The target is the Stage 0 sporulation protein A homolog from Lachnospiraceae, possibly a single domain of it: MSKEKNAAILLISDDKNIFDTVQTLLKDKWEVKQYKFSELGKDALQGDFIVIIDFDKERIDKEQLGAIIQIKGSFGNLIPVLAILPEKNPQDIFEVLKLGAFDYITRRELNRKLEIKVKEIIRWKWYENRNLQ

The starting antibody Fv, with its heavy chain (HC) and light chain (LC) each numbered sequentially, is: VH: QVQLQQPGAELVKPGASVRLSCKASGYNFLNFFIYWVRQRPGQGLQSIGGILPRLEVTNFNERFKTKATLTVDKSSSIAYLQLNSLTSEDSAVYYCTRLNLYDGAVMFAYWGQGTLVTVSA VL: DIQMTQTTSSLSASLGDRVTISCRASQDISKRLNWYQQKPDGTVKLLIYYTSNLFSGVSSRFSGSGSGTDYSLTIKNLEQEDIATYFCQQSYSLTDTFGGGTKLEIK

This is the structural model for those sequences.
Amino acid sequence: MSKEKNAAILLISDDKNIFDTVQTLLKDKWEVKQYKFSELGKDALQGDFIVIIDFDKERIDKEQLGAIIQIKGSFGNLIPVLAILPEKNPQDIFEVLKLGAFDYITRRELNRKLEIKVKEIIRWKWYENRNLQ
Amino acid sequence: QVQLQQPGAELVKPGASVRLSCKASGYNFLNFFIYWVRQRPGQGLQSIGGILPRLEVTNFNERFKTKATLTVDKSSSIAYLQLNSLTSEDSAVYYCTRLNLYDGAVMFAYWGQGTLVTVSA
Amino acid sequence: DIQMTQTTSSLSASLGDRVTISCRASQDISKRLNWYQQKPDGTVKLLIYYTSNLFSGVSSRFSGSGSGTDYSLTIKNLEQEDIATYFCQQSYSLTDTFGGGTKLEIK
Repeated sequence: MSKEKNAAILLISDDKNIFDTVQTLLKDKWEVKQYKFSELGKDALQGDFIVIIDFDKERIDKEQLGAIIQIKGSFGNLIPVLAILPEKNPQDIFEVLKLGAFDYITRRELNRKLEIKVKEIIRWKWYENRNLQ
Repeated sequence: QVQLQQPGAELVKPGASVRLSCKASGYNFLNFFIYWVRQRPGQGLQSIGGILPRLEVTNFNERFKTKATLTVDKSSSIAYLQLNSLTSEDSAVYYCTRLNLYDGAVMFAYWGQGTLVTVSA
Repeated sequence: DIQMTQTTSSLSASLGDRVTISCRASQDISKRLNWYQQKPDGTVKLLIYYTSNLFSGVSSRFSGSGSGTDYSLTIKNLEQEDIATYFCQQSYSLTDTFGGGTKLEIK
């Protein structure tokens, strides 16, 4: 509980249904703020965040993949990114991880896995901040 | 002091399999991709594929999909490359390397010293 | 696969010289180009990442430039320790590919 008050969730998504789902699943424990992809880079964002990026329903394109790079550039390489993928596609999974996403989840898995994944990221952030190896 | 330690050489017979090791130290093994790169005698560097230890997600260069298997031992911080059905064309130096991400750029910042695999009858 | 071409396979130069090693990609790689040094003993080290950024601990005698499909590595004030083979590598696609290498010798 106390760890959760120090982190906010930034959701990058153009899909209102995804925002509503994510907020319903997480709002009791974390503040969730939505940004559209077109809004990236307009504001200087500060703080201790977990970033969730919701990739396009049809396929992942280069502009959406660029959001990972842009977030890492804005918040630093250690900012945790969770990728929401439209479906389980091995090449898409590998690419988001290679570009620096911490983990992924498919849209179908949101209700079952989203909170678990966020808690895993929080534990990982705590471990990295202690410099344990 | 990131280090990737590889055995110096392996001598194997045609048709056999070999498992090459890469012992990582000086960083959190789970958080970074390990890639494998082959260099045949007198030739350039060729990427085989990579693995992210935490999730065990892999990707291969198409030509190596049936030749190579990538695995890890998370508790020992060791990455493995297994090569199957060896022929003389598999004689090469095999490097492990760690993928890095800096400022949105991707590169192979740390390299093992390589393992020389010799396939001979 | 994106093909990386280093047309010069071998290059001889004198101590103190300035040399430029070229690398061409088969398509635009948006500056996602790295340079590596392989010493005669097989040791490989990163020199330059993202076209022009010097990796930590690398001499400022090394510099990189380029865009689109055309990239280069420049080494100034050549020293004996620069005897090596130099490889470019693109990180634009999922399948990373290397150039064929340019072997530098000091005459």

All structures and binding effects described here are computed predictions, and none has been measured.

The first design carries HC L55I in CDR-H2, where the leucine rests against target L97 and D103. For binding to the target, this mutation is predicted to be strongly detrimental. The variant has no reliable pose. Isoleucine is as hydrophobic as leucine but branches closer to the backbone, so the difficulty is probably one of shape.

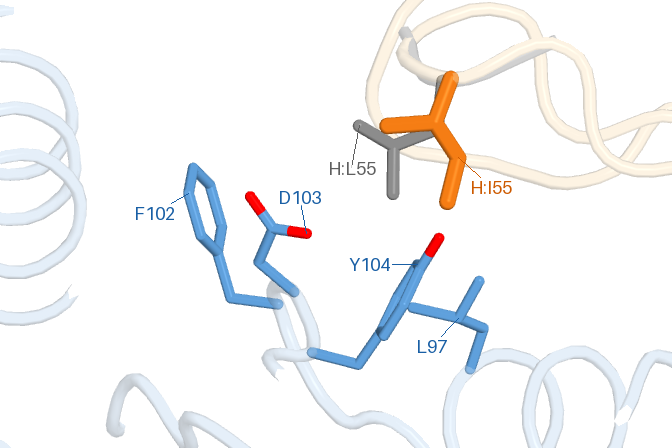
HC L55I, laid onto the parent's pose near target L97, F102, D103 and Y104, with the old side chain in gray, the new one in orange and target residues in blue. The close-ups each come from a single predicted structure, whose polar contacts are dashed; only those that persist from model to model count as bonds in the text.

In HC Y35D/D103F, the CDR-H1 tyrosine that contacts target F94 is replaced along with a CDR-H3 aspartate that only grazes target N77. The predicted affinity, set against the parent sequence, comes out behind, and the complex cannot be modelled with confidence. Exchanging an aromatic contact for a charge may be costly, but this design cannot separate the two mutations.

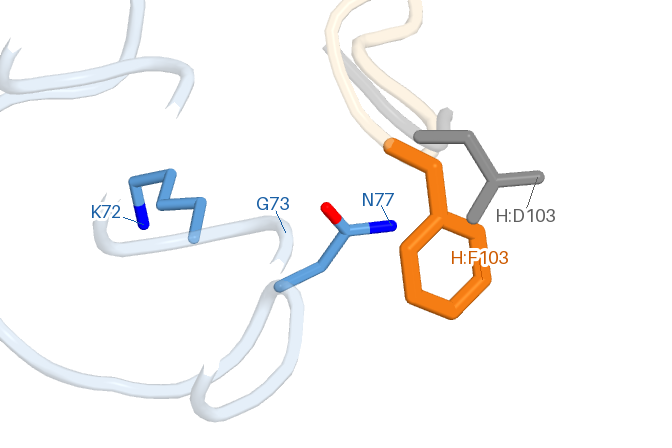
HC D103F with target K72, G73 and N77.

LC K31N/S93G alters a CDR-L1 lysine with no persistent target contact and a CDR-L3 serine at the fringe of target K98. Predicted affinity improves, and both mutations enter the parent sequence. LC N31 still has no stable partner, and LC G93 remains marginal to K98. Elsewhere, HC V57 loses its contact with target F94, and the backbone hydrogen bonds from HC L101 to target N77 and from LC L94 to target K98 disappear. The contacts do not explain the gain, and neither mutation can be credited alone.

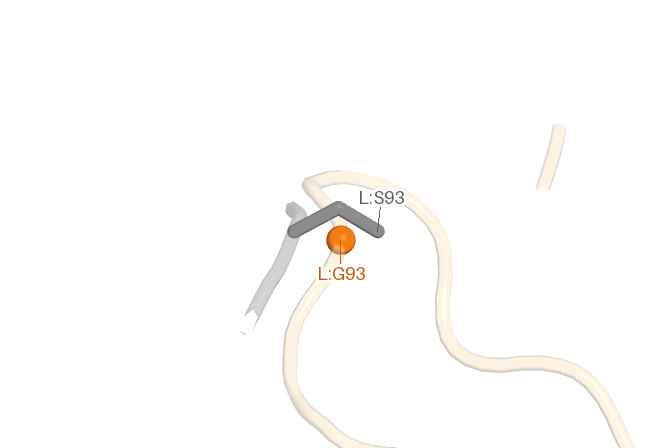
LC S93G, with no target residue near enough to be drawn.

HC F33Y adds a hydroxyl to the CDR-H1 ring that lies against the target helix at F94, L97 and K98. The variant's modelled binding falls far short of the parent sequence, and no dependable pose emerges. The ring probably occupies a close-fitting, nonpolar site with neither room nor a hydrogen-bonding partner for the hydroxyl.

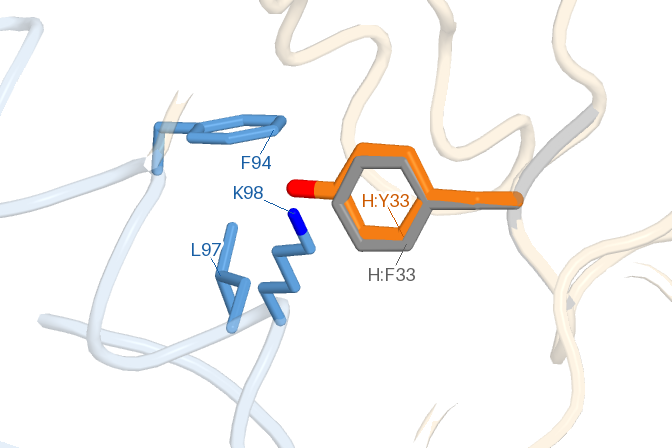
HC F33Y, laid onto the parent's pose near target F94, L97 and K98.

HC L55I is next made with the two LC mutations present, the leucine still contacting target L97 and D103. It is predicted to be highly detrimental to binding here too, again without a reliable pose. The same result in two backgrounds supports the inference that this site is sensitive to side-chain branching.

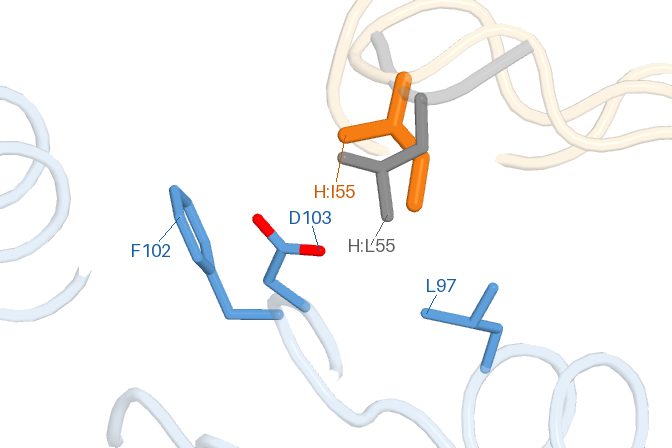
HC L55I with target L97, F102 and D103.

HC L55M gives the same position beside target L97 and D103 a flexible, unbranched side chain. Its computed affinity trails that of the parent sequence, though by less than with isoleucine. Methionine keeps both contacts and also reaches target Y104. It may adapt to the site more readily than isoleucine while fitting less snugly than leucine, and the added contact brings no net advantage.

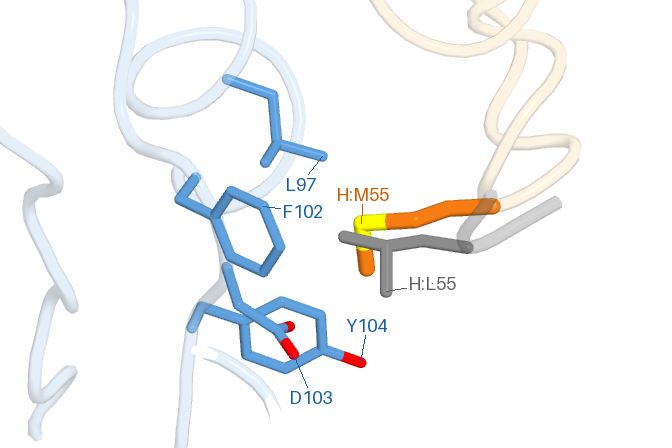
HC L55M with target L97, F102, D103 and Y104.

LC G93W places the largest side chain at a CDR-L3 position that only brushes target K98. Predicted affinity is sharply reduced, and the variant's placement on the target is uncertain. Since serine and glycine are both accommodated here, the indole may crowd the interface or distort the loop that carries LC L94.

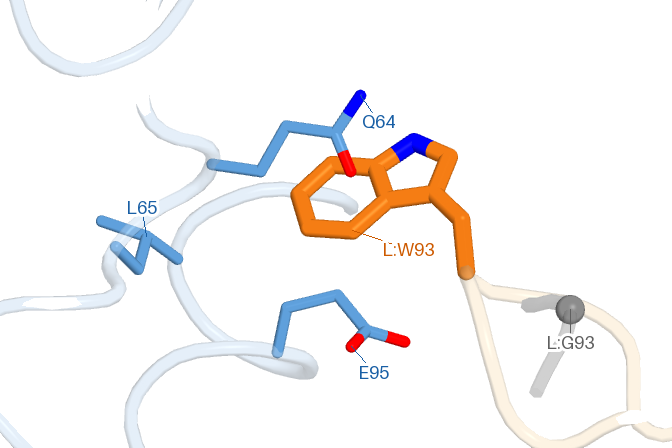
LC G93W with target Q64, L65 and E95.

LC L94N changes that neighboring leucine, which lies across target Q91, F94 and E95. The variant is expected to underperform the parent sequence by a wide margin, and it yields no trustworthy pose. Asparagine is similar in size but polar, so it probably covers F94 and the aliphatic portions of Q91 and E95 poorly.

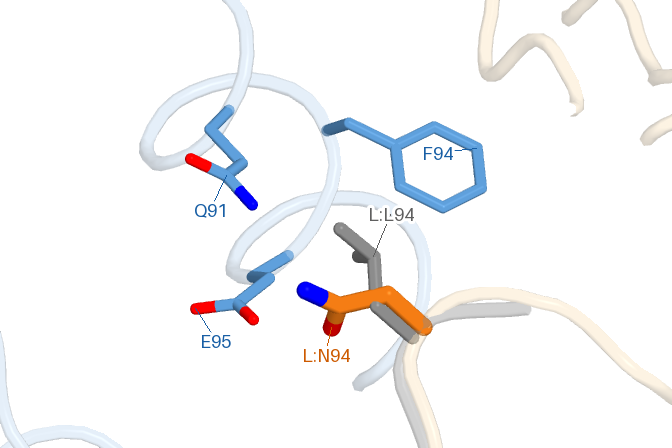
LC L94N, laid onto the parent's pose near target Q91, F94 and E95.

HC L55Y/LC Y92W enlarges both the leucine against target L97 and D103 and a CDR-L3 tyrosine in slight contact with target K62. For binding to the target, the pair is predicted to be very detrimental, and no pose is well supported. A rigid ring at HC 55 may fit poorly, in keeping with the other replacements there, but the tryptophan could also be responsible.

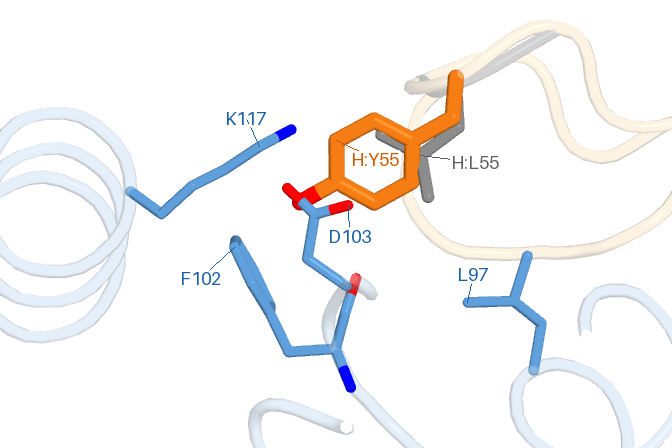
HC L55Y, laid onto the parent's pose near target L97, F102, D103 and K117.

HC R54Q replaces a CDR-H2 arginine that both lies against F102, in a target loop, and hydrogen-bonds to its backbone. The modelled affinity comes out far behind the parent sequence, with no reliable pose. Glutamine can donate hydrogen bonds, but it is shorter and uncharged, and probably cannot reproduce both interactions.

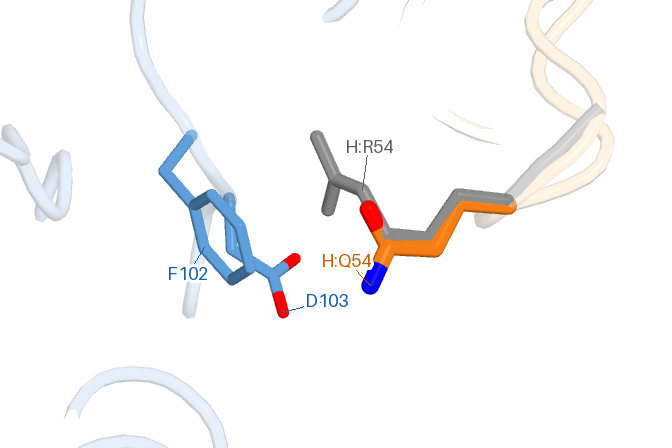
HC R54Q, laid onto the parent's pose near target F102 and D103.

HC Y35D is then made alone, removing the ring that contacts target F94. Predicted affinity is greatly reduced, and the binding mode is unresolved. This mutation is therefore damaging in the model without HC D103F, although the parent sequence has changed since the two were paired. A carboxylate likely leaves F94 less covered and is costly to bury beside it.

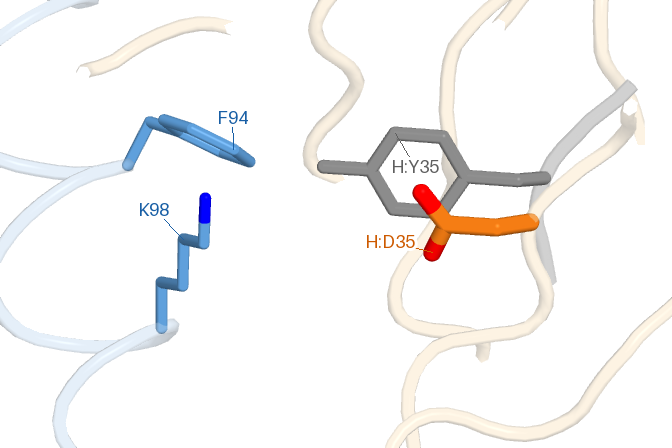
HC Y35D with target F94 and K98.

HC R54Y substitutes an aromatic ring for the arginine that engages the side chain and backbone of target F102. The variant's computed binding is far weaker than that of the parent sequence, and it lacks a credible pose. Tyrosine could in principle stack on phenylalanine, but, like glutamine, it appears unable to replace arginine's combination of reach, charge and hydrogen bonding.

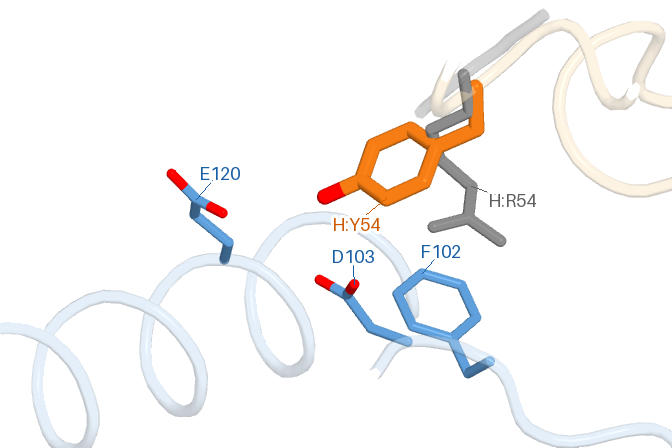
HC R54Y with target F102, D103 and E120.

HC N31F changes a CDR-H1 asparagine that hydrogen-bonds to target E128 in the starting design but only skims W124 and E128 in the present parent sequence. For binding to the target, the mutation is predicted to be beneficial, and it is carried forward. The new ring settles against target F102 and W124. A weakly engaged polar residue thus gives way to one that covers two aromatic side chains, and burial of this surface is the likely source of the gain.

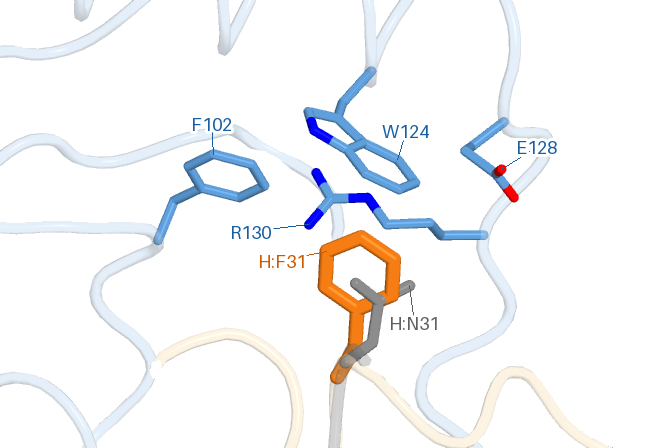
HC N31F with target F102, W124, E128 and R130.

HC L99F enlarges the CDR-H3 leucine that lies along target K98. Its predicted affinity comes out behind the parent sequence. Phenylalanine retains the K98 contact but finds no new partner, while LC Y92 loses the packing against target K62 that it has in this parent. The extra bulk may shift the way the two chains sit on the target.

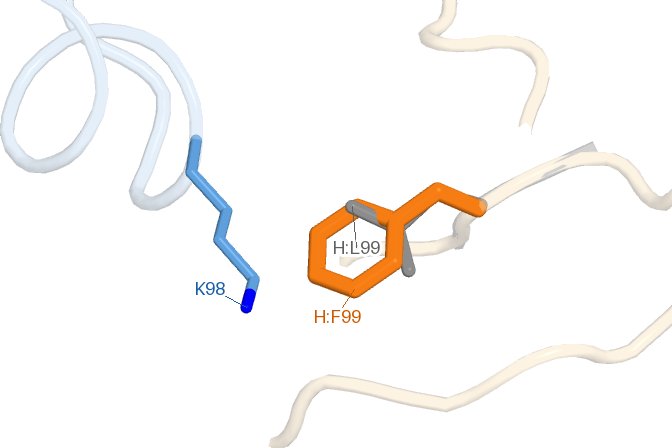
HC L99F with target K98.

HC V106N introduces an amide at a CDR-H3 position where valine makes only glancing contact with target K98 and L99. Affinity is predicted to improve, and the variant becomes the parent sequence. The asparagine rests against K98 and hydrogen-bonds to its backbone, while HC F31 gains a contact with target E128. Near the end of a helix, backbone carbonyls often lack partners, which may explain why a small hydrogen-bond donor suits this site better than valine.

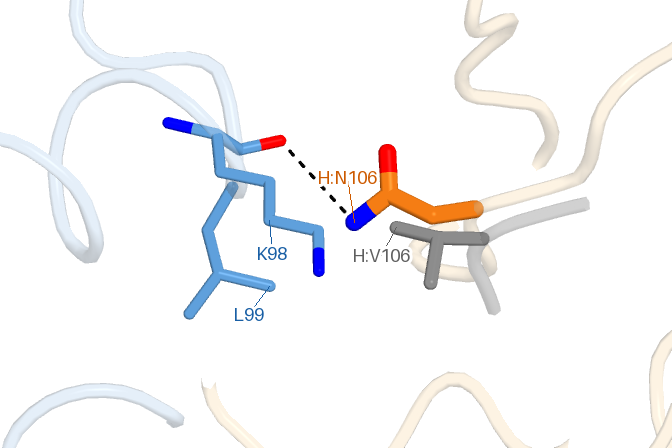
HC V106N with target K98 and L99.

HC F31P/N106V replaces the ring against target F102, W124 and E128 and reverts the asparagine bonded to the target K98 backbone. The variant is expected to underperform the parent sequence. Proline makes no lasting target contact and valine is again marginal to K98 and L99, although HC R54 now touches target W124. The loss of both earlier favorable interactions is the probable cause, but their shares cannot be separated.

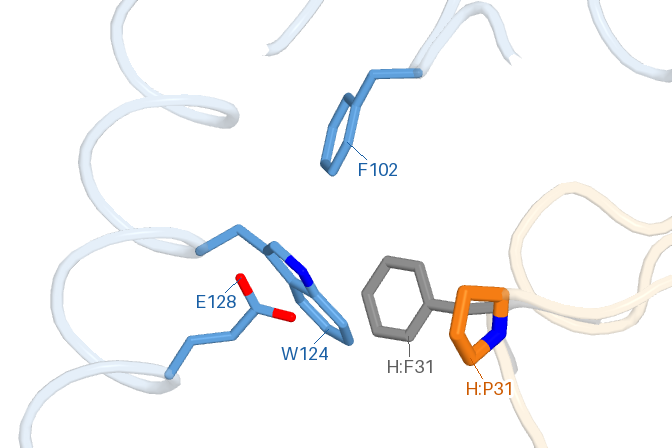
HC F31P with target F102, W124 and E128.

HC R54V puts a short, branched side chain in place of the arginine that contacts target F102 and bonds to its backbone. It is predicted to be severely detrimental to binding, and the model finds no convincing pose. Valine's side chain cannot form the hydrogen bond. With polar, aromatic and aliphatic replacements all faring badly, the site appears to depend on arginine's length and guanidinium group together.

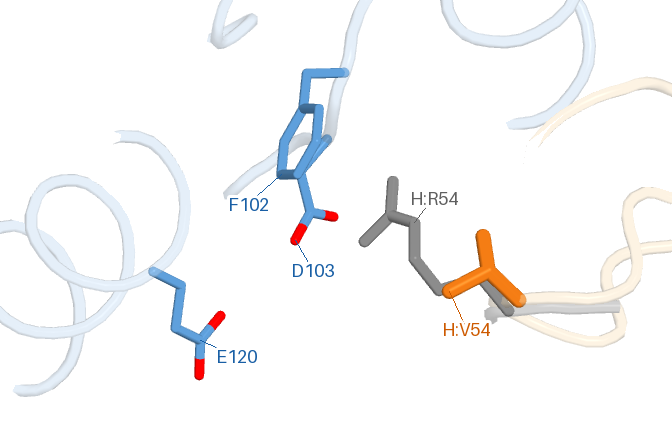
HC R54V with target F102, D103 and E120.

The best design overall combines HC N31F/V106N with LC K31N/S93G. It has a confidently modelled interface and is predicted to bind far better than the starting antibody. Its sequence is: VH: QVQLQQPGAELVKPGASVRLSCKASGYNFLFFFIYWVRQRPGQGLQSIGGILPRLEVTNFNERFKTKATLTVDKSSSIAYLQLNSLTSEDSAVYYCTRLNLYDGANMFAYWGQGTLVTVSA VL: DIQMTQTTSSLSASLGDRVTISCRASQDISNRLNWYQQKPDGTVKLLIYYTSNLFSGVSSRFSGSGSGTDYSLTIKNLEQEDIATYFCQQSYGLTDTFGGGTKLEIK

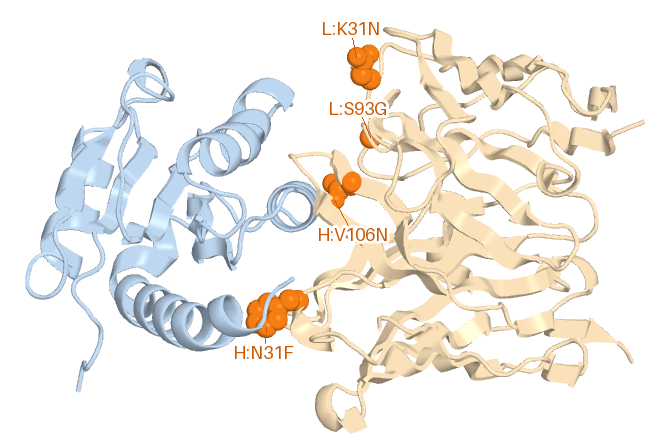
The final complex, with the target in pale blue, the binder in pale orange and the side chains that differ from the start as orange spheres.

The predictions favor a binder that covers the target helix at F94, L97 and K98 with closely fitted, mostly nonpolar side chains. This means phenylalanine at HC 33, tyrosine at HC 35, and leucine at HC 55, HC 99 and LC 94. HC L52, V57 and N59 also contact this helix, and LC D96 forms a salt bridge with target K98, although these positions are untested. On the adjoining surface, the models favor arginine at HC 54 for target F102 and its backbone, and an aromatic ring at HC 31 for target F102 and W124. Asparagine at HC 106 supplies a hydrogen bond to the target K98 backbone, and LC 93 is best kept small.

The predictions disfavor added polarity against target F94, extra bulk at HC 99 or LC 93, and each replacement tried for HC R54 or L55. Even changes as conservative as HC F33Y and L55I carry large predicted costs. The computed gains come instead from positions that touch the target weakly or not at all, most clearly where a new side chain reaches aromatic surface or a backbone hydrogen-bond partner while the established core is preserved.